# Shaping a minibinder against an Enterobacterales conjugal transfer protein

A phenylalanine, one residue from the end of the chain, offers its aromatic ring at the binding site of a conjugal transfer protein from Enterobacterales. This protein is the target, and the designs compared here are variants of an 89-residue helical minibinder.

Target sequence: MKKYLSVTLMALSISIYSIPTKAADPCQPVLCMWGLVATGSVQDGCSGSVNNYFSQISFKHGKFSASRTEKKRRGWLTNNCPSASPAYVDKIQNKFGRLRFF

Starting binder sequence: QSIKEIMRMMLAEAKSNKQMARFMLAFFAGDEEGIDEGKIKNPKFTAGSPMVMFFQYMAQAYARDDKEDIEEMKREAEKLIEALKELLA

The two are predicted to dock like this:
């Protein structure tokens, strides 16, 4: 039997039904980072997602690599939330994707 | 939370957790201790961790283009880097 009732309803639903419960929402990273871009503030419940986003840094030959960091952060957003609009992901990444603290 | 207090809390955590200290040094100094190459995994952070507080401070400073906060953050990070180097020497 194809898992038609639970899985089919989720699969037939719009992207909102690919979003799990609040505690396990795989799209929370994109939502949190977009909220930061849009408001200038880390929204309630978003400190973990923001922390996970910025803690992804990448090095090349022992030096910080902005381009590898951007790709790593972008991949993390899109892997967690494949349904995210590329336009929102691009706006997040244009502002923060290459950013190291310094 | 002021950035000075956040940095003091981060150093205190680093003194009791050398894995976190190495992650912090790699993050702030840009050293090659292998975070990207998988040698040092990003640590899992609990709520209330100083590193979580720092990322929130940094994210908002840059989101708002708050030049004073950004510059103070950079100055305090330089002090933390030197303290971490001494700790891990």
């Amino acid at each position: 039997m194809k898992k038609y009732l639970s899985v089919t309803l989720m699969a037939l639903s719009i992207s909102i039904y690919s979003i799990p419960t609040k505690a396990a929402d795989p799209c929370q990273p994109v939502l949190c980072m977009w909220g930061l871009v849009a408001t200038g503030s880390v929204q309630d419940g978003c400190s973990g997602s923001v922390n996970n986003y910025f803690s992804q840094i990448s090095f090349k030959h022992g030096k910080f690599s902005a381009s590898r960091t951007e790709k790593k952060r972008r991949g993390w957003l899109t892997n967690n939330c494949p349904s995210a609009s590329p336009a929102y992901v691009d706006k997040i990444q244009n502002k923060f994707g290459r950013l190291r603290f310094f | 939370q002021s950035i000075k207090e956040i940095m003091r809390m981060m150093l205190a955590e680093a003194k009791s957790n050398k894995q976190m200290a190495r992650f912090m040094l790699a993050f702030f100094a840009g050293d090659e201790e292998g975070i990207d190459e998988g040698k040092i995994k990003n640590p899992k952070f609990t709520a209330g961790s100083p590193m979580v507080m720092f990322f929130q401070y940094m994210a908002q400073a840059y989101a708002r283009d708050d030049k004073e906060d950004i510059e103070e953050m950079k100055r305090e990070a330089e002090k933390l880097i030197e303290a971490l180097k001494e700790l891990l020497a």

All structures and changes in binding are computed from predicted interfaces, and none is measured. At the start, the target's phenylalanine, F101, meets binder helices 2, 3 and 4. Helix 3 also runs past target N51, F54 and S55 to the target loop G40–V42. Each step makes its substitutions in the best design so far.

## Step 1: F55L and A63L

Both positions lie in binder helix 3, where F55 rests against target N51, F54 and S55, and A63 against target L36 and G40. Under F55L and A63L, predicted affinity for the target goes down, and the pair is dropped. The variant cannot be placed reliably, so its contacts offer no explanation, and either substitution could be responsible.

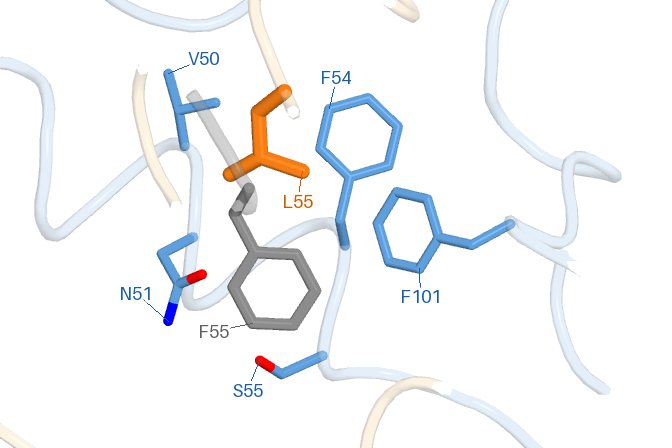
F55L beside target N51, F54 and S55, with the old side chain gray, the new one orange and target residues blue. Here and below, any dashes link polar atoms that lie close in one sampled model; the text counts only contacts that most of the models share.

## Step 2: F27Y

Binder F27, in helix 2, touches target I57 and F101. In the F27Y variant, the modelled bond with the target is stronger than in the starting design, and the tyrosine is carried forward. It stays against I57, now leans on target R100 and forms hydrogen bonds with that residue. A ring bearing a hydroxyl probably suits this meeting of nonpolar side chains and exposed backbone.

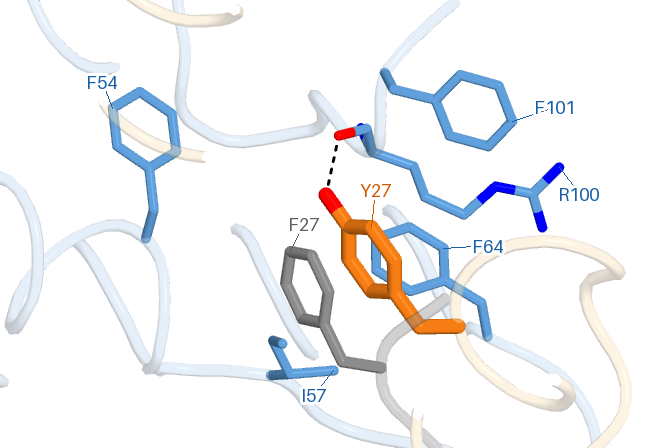
F27Y with target I57, R100 and F101.

## Step 3: E33D and A59E

Binder loop residue E33 has no lasting target contact, while A59 in helix 3 sits against target F54. The model marks E33D with A59E as probably a far worse binder, and neither is kept. No dependable arrangement of the complex emerges. Forcing a charged glutamate against an aromatic surface is a plausible cause, though its effect is not isolated.

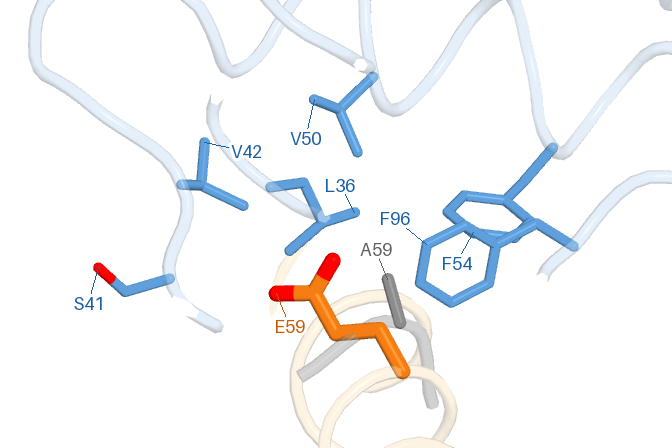
A59E among target L36, V42, V50 and F54.

## Step 4: Q60D

Binder Q60, in helix 3, lies along target S41 and V42 and hydrogen-bonds to the backbone of the latter. Predicted binding strength for Q60D seems lower than for the best design so far, so glutamine stays. Aspartate retains a backbone hydrogen bond but loses the packing, and binder R64 loses its bond to target S41. The shorter side chain apparently covers this loop less well.

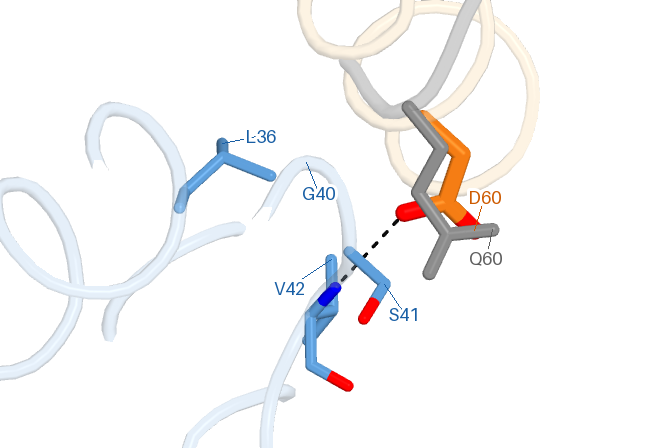
Q60D beside target G40, S41 and V42.

## Step 5: V52S

Binder V52, in helix 3, touches target N51. Under V52S, computed affinity goes up, and the substitution is kept. Serine hydrogen-bonds to N51, suggesting that this amide prefers a polar partner. Elsewhere, binder F45 gains contact with N51 and binder Q56 with target V42. Helix 2 gives up some packing, and its Y27 trades a hydrogen bond to the backbone of target R100 for one to that of target F54.

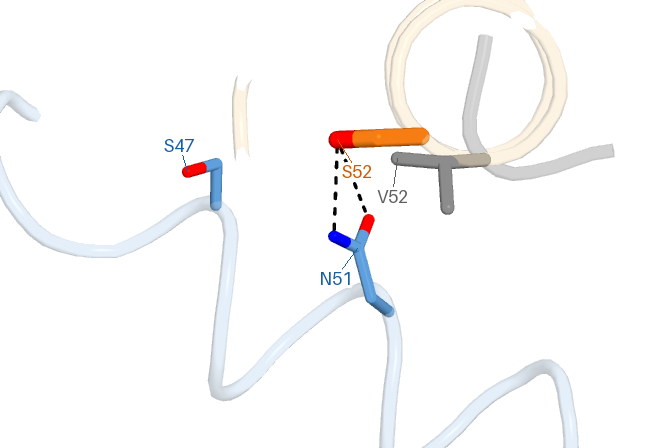
V52S with target S47 and N51.

## Step 6: F28E

Binder F28, in helix 2, lies against target F101. In the F28E variant, the predicted association is weaker than in the best design so far, and phenylalanine remains. Glutamate touches target F102 instead, while binder Y27 loses its hydrogen bond to target F54. A carboxylate is probably a poor replacement for an aromatic neighbour of F101.

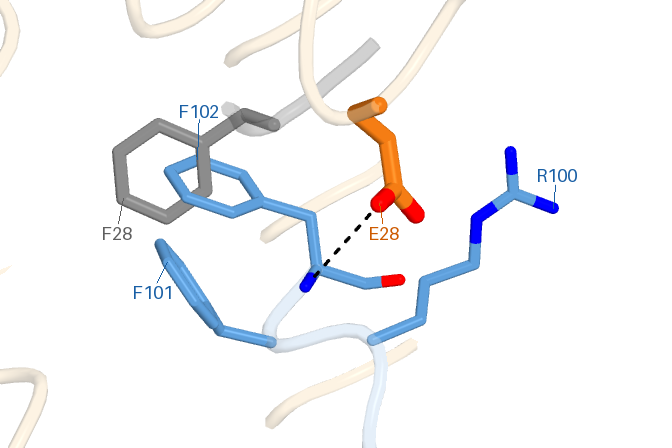
F28E near target R100, F101 and F102.

## Step 7: N42H and F55I

Binder loop residue N42 only grazes target S55 and Q56, whereas binder F55 covers target N51, F54 and S55. The prediction for N42H with F55I is probably a neutral change, and the pair is not adopted. Histidine touches S55 and hydrogen-bonds to its backbone, and isoleucine meets target V50, N51 and F54. Position 55 may therefore not require a ring, although the histidine could be masking a loss.

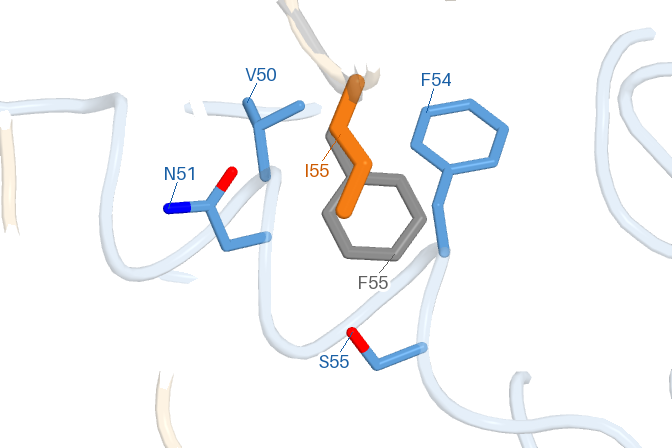
F55I against target V50, N51, F54 and S55.

## Step 8: T46D and R64N

Binder loop residue T46 brushes target N51. Binder R64, in helix 3, touches target G40 and hydrogen-bonds to its backbone and to target S41. Modelled binding strength with T46D and R64N seems level with the best design so far, which stays unchanged. Aspartate finds no regular partner, and asparagine keeps only the G40 interactions, so the bond to S41 appears dispensable.

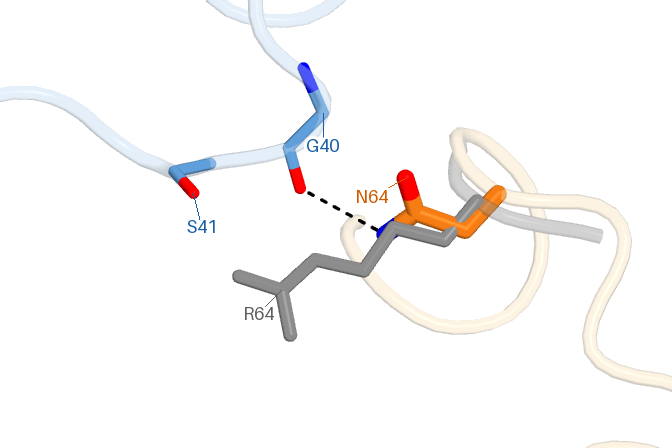
R64N beside target G40 and S41.

## Step 9: G30Y and F55A

Binder loop residue G30 shares a backbone hydrogen bond with target F64, and binder F55 still covers target N51, F54 and S55. Under G30Y and F55A, predicted affinity falls sharply, and both are discarded. Tyrosine reaches target F59, F64 and R100, hydrogen-bonding to the last, but alanine scarcely reaches N51. Lost bulk at position 55 is a likely cause, though replacing a flexible glycine may also cost something.

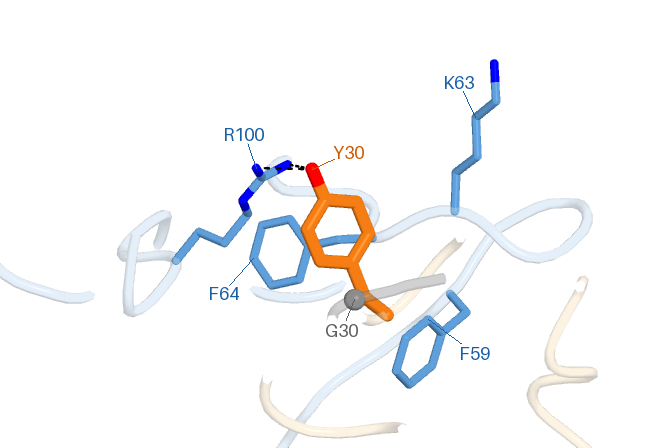
G30Y among target F59, K63, F64 and R100.

## Step 10: F54I and Y62R

In helix 3, binder F54 touches target F101, while binder Y62 touches target L99 and F101 and hydrogen-bonds to the F101 backbone. With F54I and Y62R, computed binding is about as strong as in the best design so far, and neither is retained. Isoleucine still meets F101. Arginine lies along target F96, L99 and F102 and bonds to the F102 backbone, so each replacement plausibly does similar work to its predecessor.

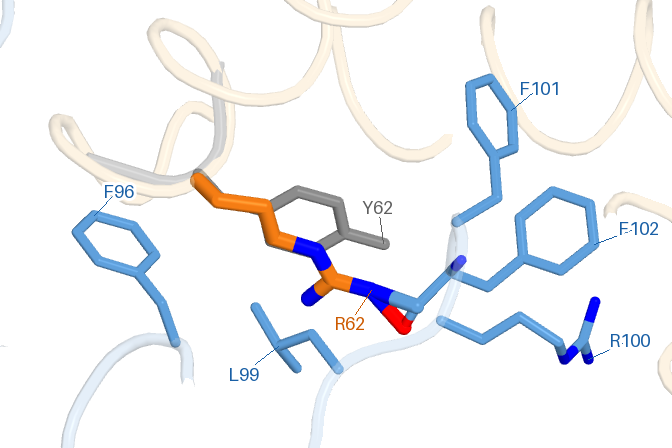
Y62R with target F96, L99, F101 and F102.

## Step 11: I35F

Binder loop residue I35 makes only glancing contact with target G62. The model rates I35F as probably neutral, and isoleucine stays. The new ring settles against target I57 and F59, and binder E32 also reaches F59. These added contacts do not explain the lack of a gain.

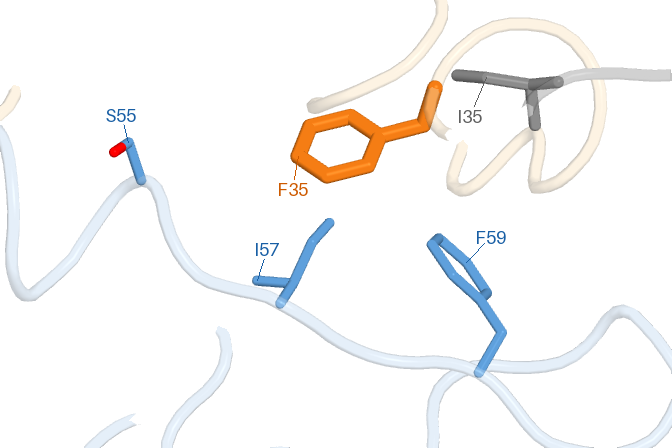
I35F near target I57 and F59, with the old binder laid onto the new pose.

## Step 12: Y27D and K74L

Binder Y27 touches target I57 and F101 and hydrogen-bonds to the backbone of target F54. Binder K74, in helix 4, rests on target F102. Predicted binding strength with Y27D and K74L seems far lower than for the best design so far, and the pair is dropped. The variant's position on the target is uncertain. Exchanging a ring for a short acid beside nonpolar residues is a likely cause, but K74L may contribute.

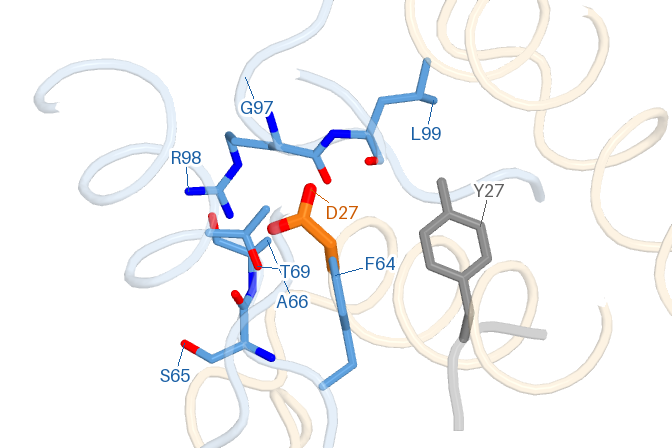
Y27D laid onto the earlier design's pose, with target F64, R98 and L99 among the residues drawn.

## Step 13: N42V and T46P

These binder loop positions are peripheral, with N42 skimming target S55 and Q56, and T46 skimming target N51. Under N42V and T46P, expected affinity goes up, and both are carried forward. Valine only brushes S55 and proline has no consistent partner, so contacts do not account for the gain. The pair may restrict the loop to a favourable shape.

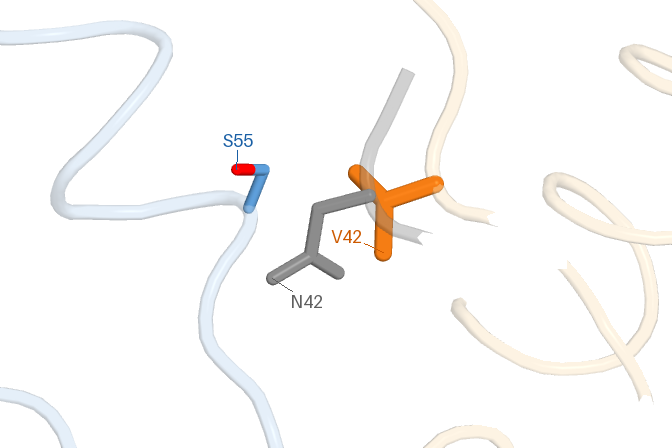
N42V near target S55, with the old binder laid onto the new pose.

## Step 14: A59Y

Binder A59 now nestles against target L36 and F54. In the A59Y variant, modelled binding is far weaker than in the best design so far, and alanine remains. Tyrosine reaches target V50, N51, F54 and F101 and hydrogen-bonds to N51, but the binder shifts, and its Y27, F28 and D36 lose hydrogen bonds to the target. The ring probably needs more room than this site allows, as glutamate may have in step 3.

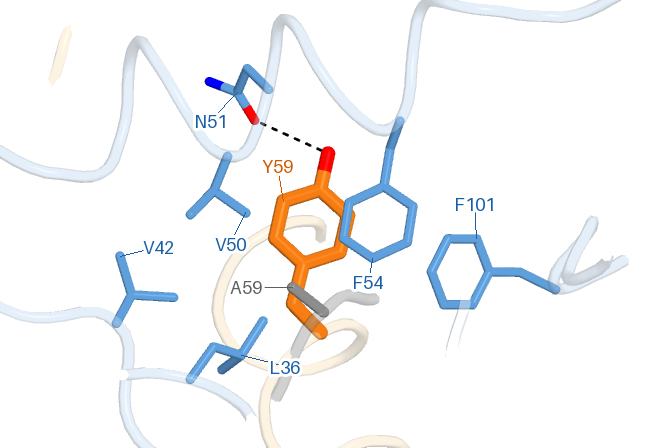
A59Y among target L36, V50, N51, F54 and F101.

## Step 15: A47L and Q56H

Binder loop residue A47 hardly reaches target S47, and binder Q56 in helix 3 touches target V42. The model marks A47L with Q56H as probably a better binder, and both are kept. Leucine spreads over target S47, G48 and N51, while histidine maintains the contact with target V42. The binder also shifts, bringing its F23 against target I57 and F59 and its A26 against F59, at the cost of hydrogen bonds to target F54 and S58. Broader packing may explain the gain, which cannot be assigned to either substitution alone.

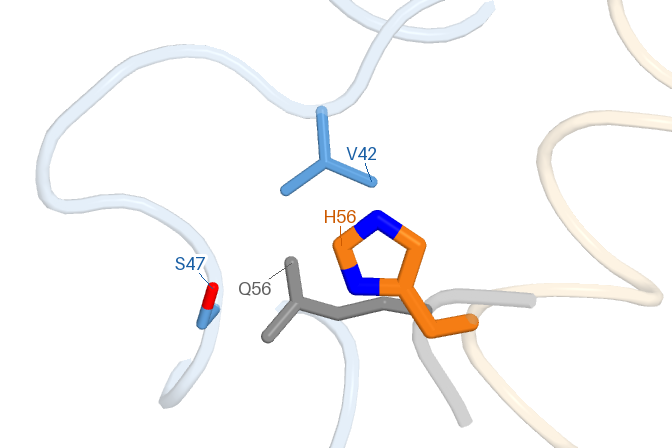
Q56H with target V42 and S47.

## Step 16: G30E and K74F

Binder G30 lightly touches target K63, F64 and R100, and binder K74 lies against target F101 and F102. Computed binding strength with G30E and K74F seems level with the best design so far, so neither is adopted. Glutamate forms a salt bridge with R100, and phenylalanine keeps the lysine's partners. The bridge may only repay the cost of stripping water from its charges.

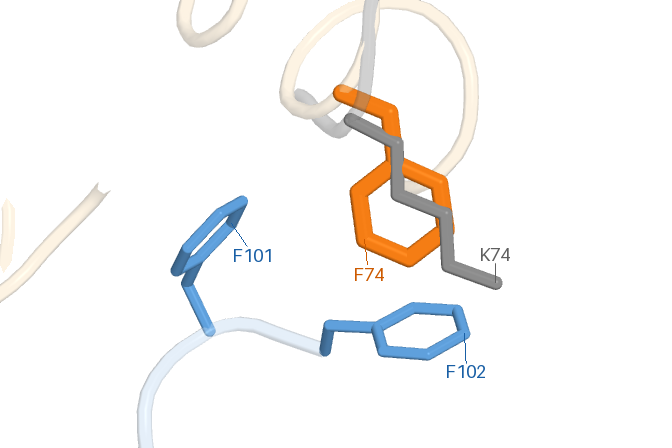
K74F beside target F101 and F102.

## The design with F27Y, N42V, T46P, A47L, V52S and Q56H

The best design overall comes from step 15. It is predicted to bind far better than the start, and its interface is modelled with confidence.

Final binder sequence: QSIKEIMRMMLAEAKSNKQMARFMLAYFAGDEEGIDEGKIKVPKFPLGSPMSMFFHYMAQAYARDDKEDIEEMKREAEKLIEALKELLA

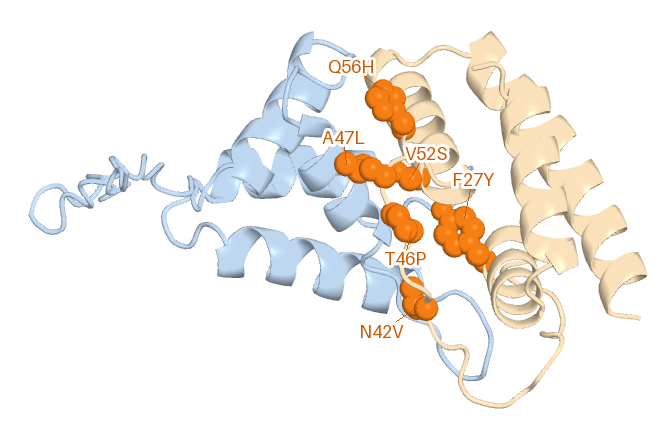
The whole final complex, with the target pale blue, the binder pale orange and side chains that differ from the start as orange spheres.

## What the target wants from a binder

The predictions favour a largely nonpolar enclosure for target F101, supplied by binder F28, F54, M58, Y62, M73, K74 and A77. Beside it, binder position 27 does best with tyrosine, which combines a ring with hydrogen bonding. Along binder helix 3, they favour a small polar residue at 52 for target N51, probably a bulky hydrophobic one at 55, alanine at 59 against target F54, and the reach of glutamine at 60 for target S41 and V42. Binder V42 with P46, and L47 with H56, are supported only as pairs.

Binder positions 35, 54, 62, 64 and 74 each accept an alternative in at least one variant without a predicted gain or loss. The changes to avoid are bulk at 59, acidic side chains at 28 and 60 and, on the weaker evidence of paired substitutions, acids at 27 or 59 and truncation at 55. Added contacts alone do not ensure stronger predicted binding.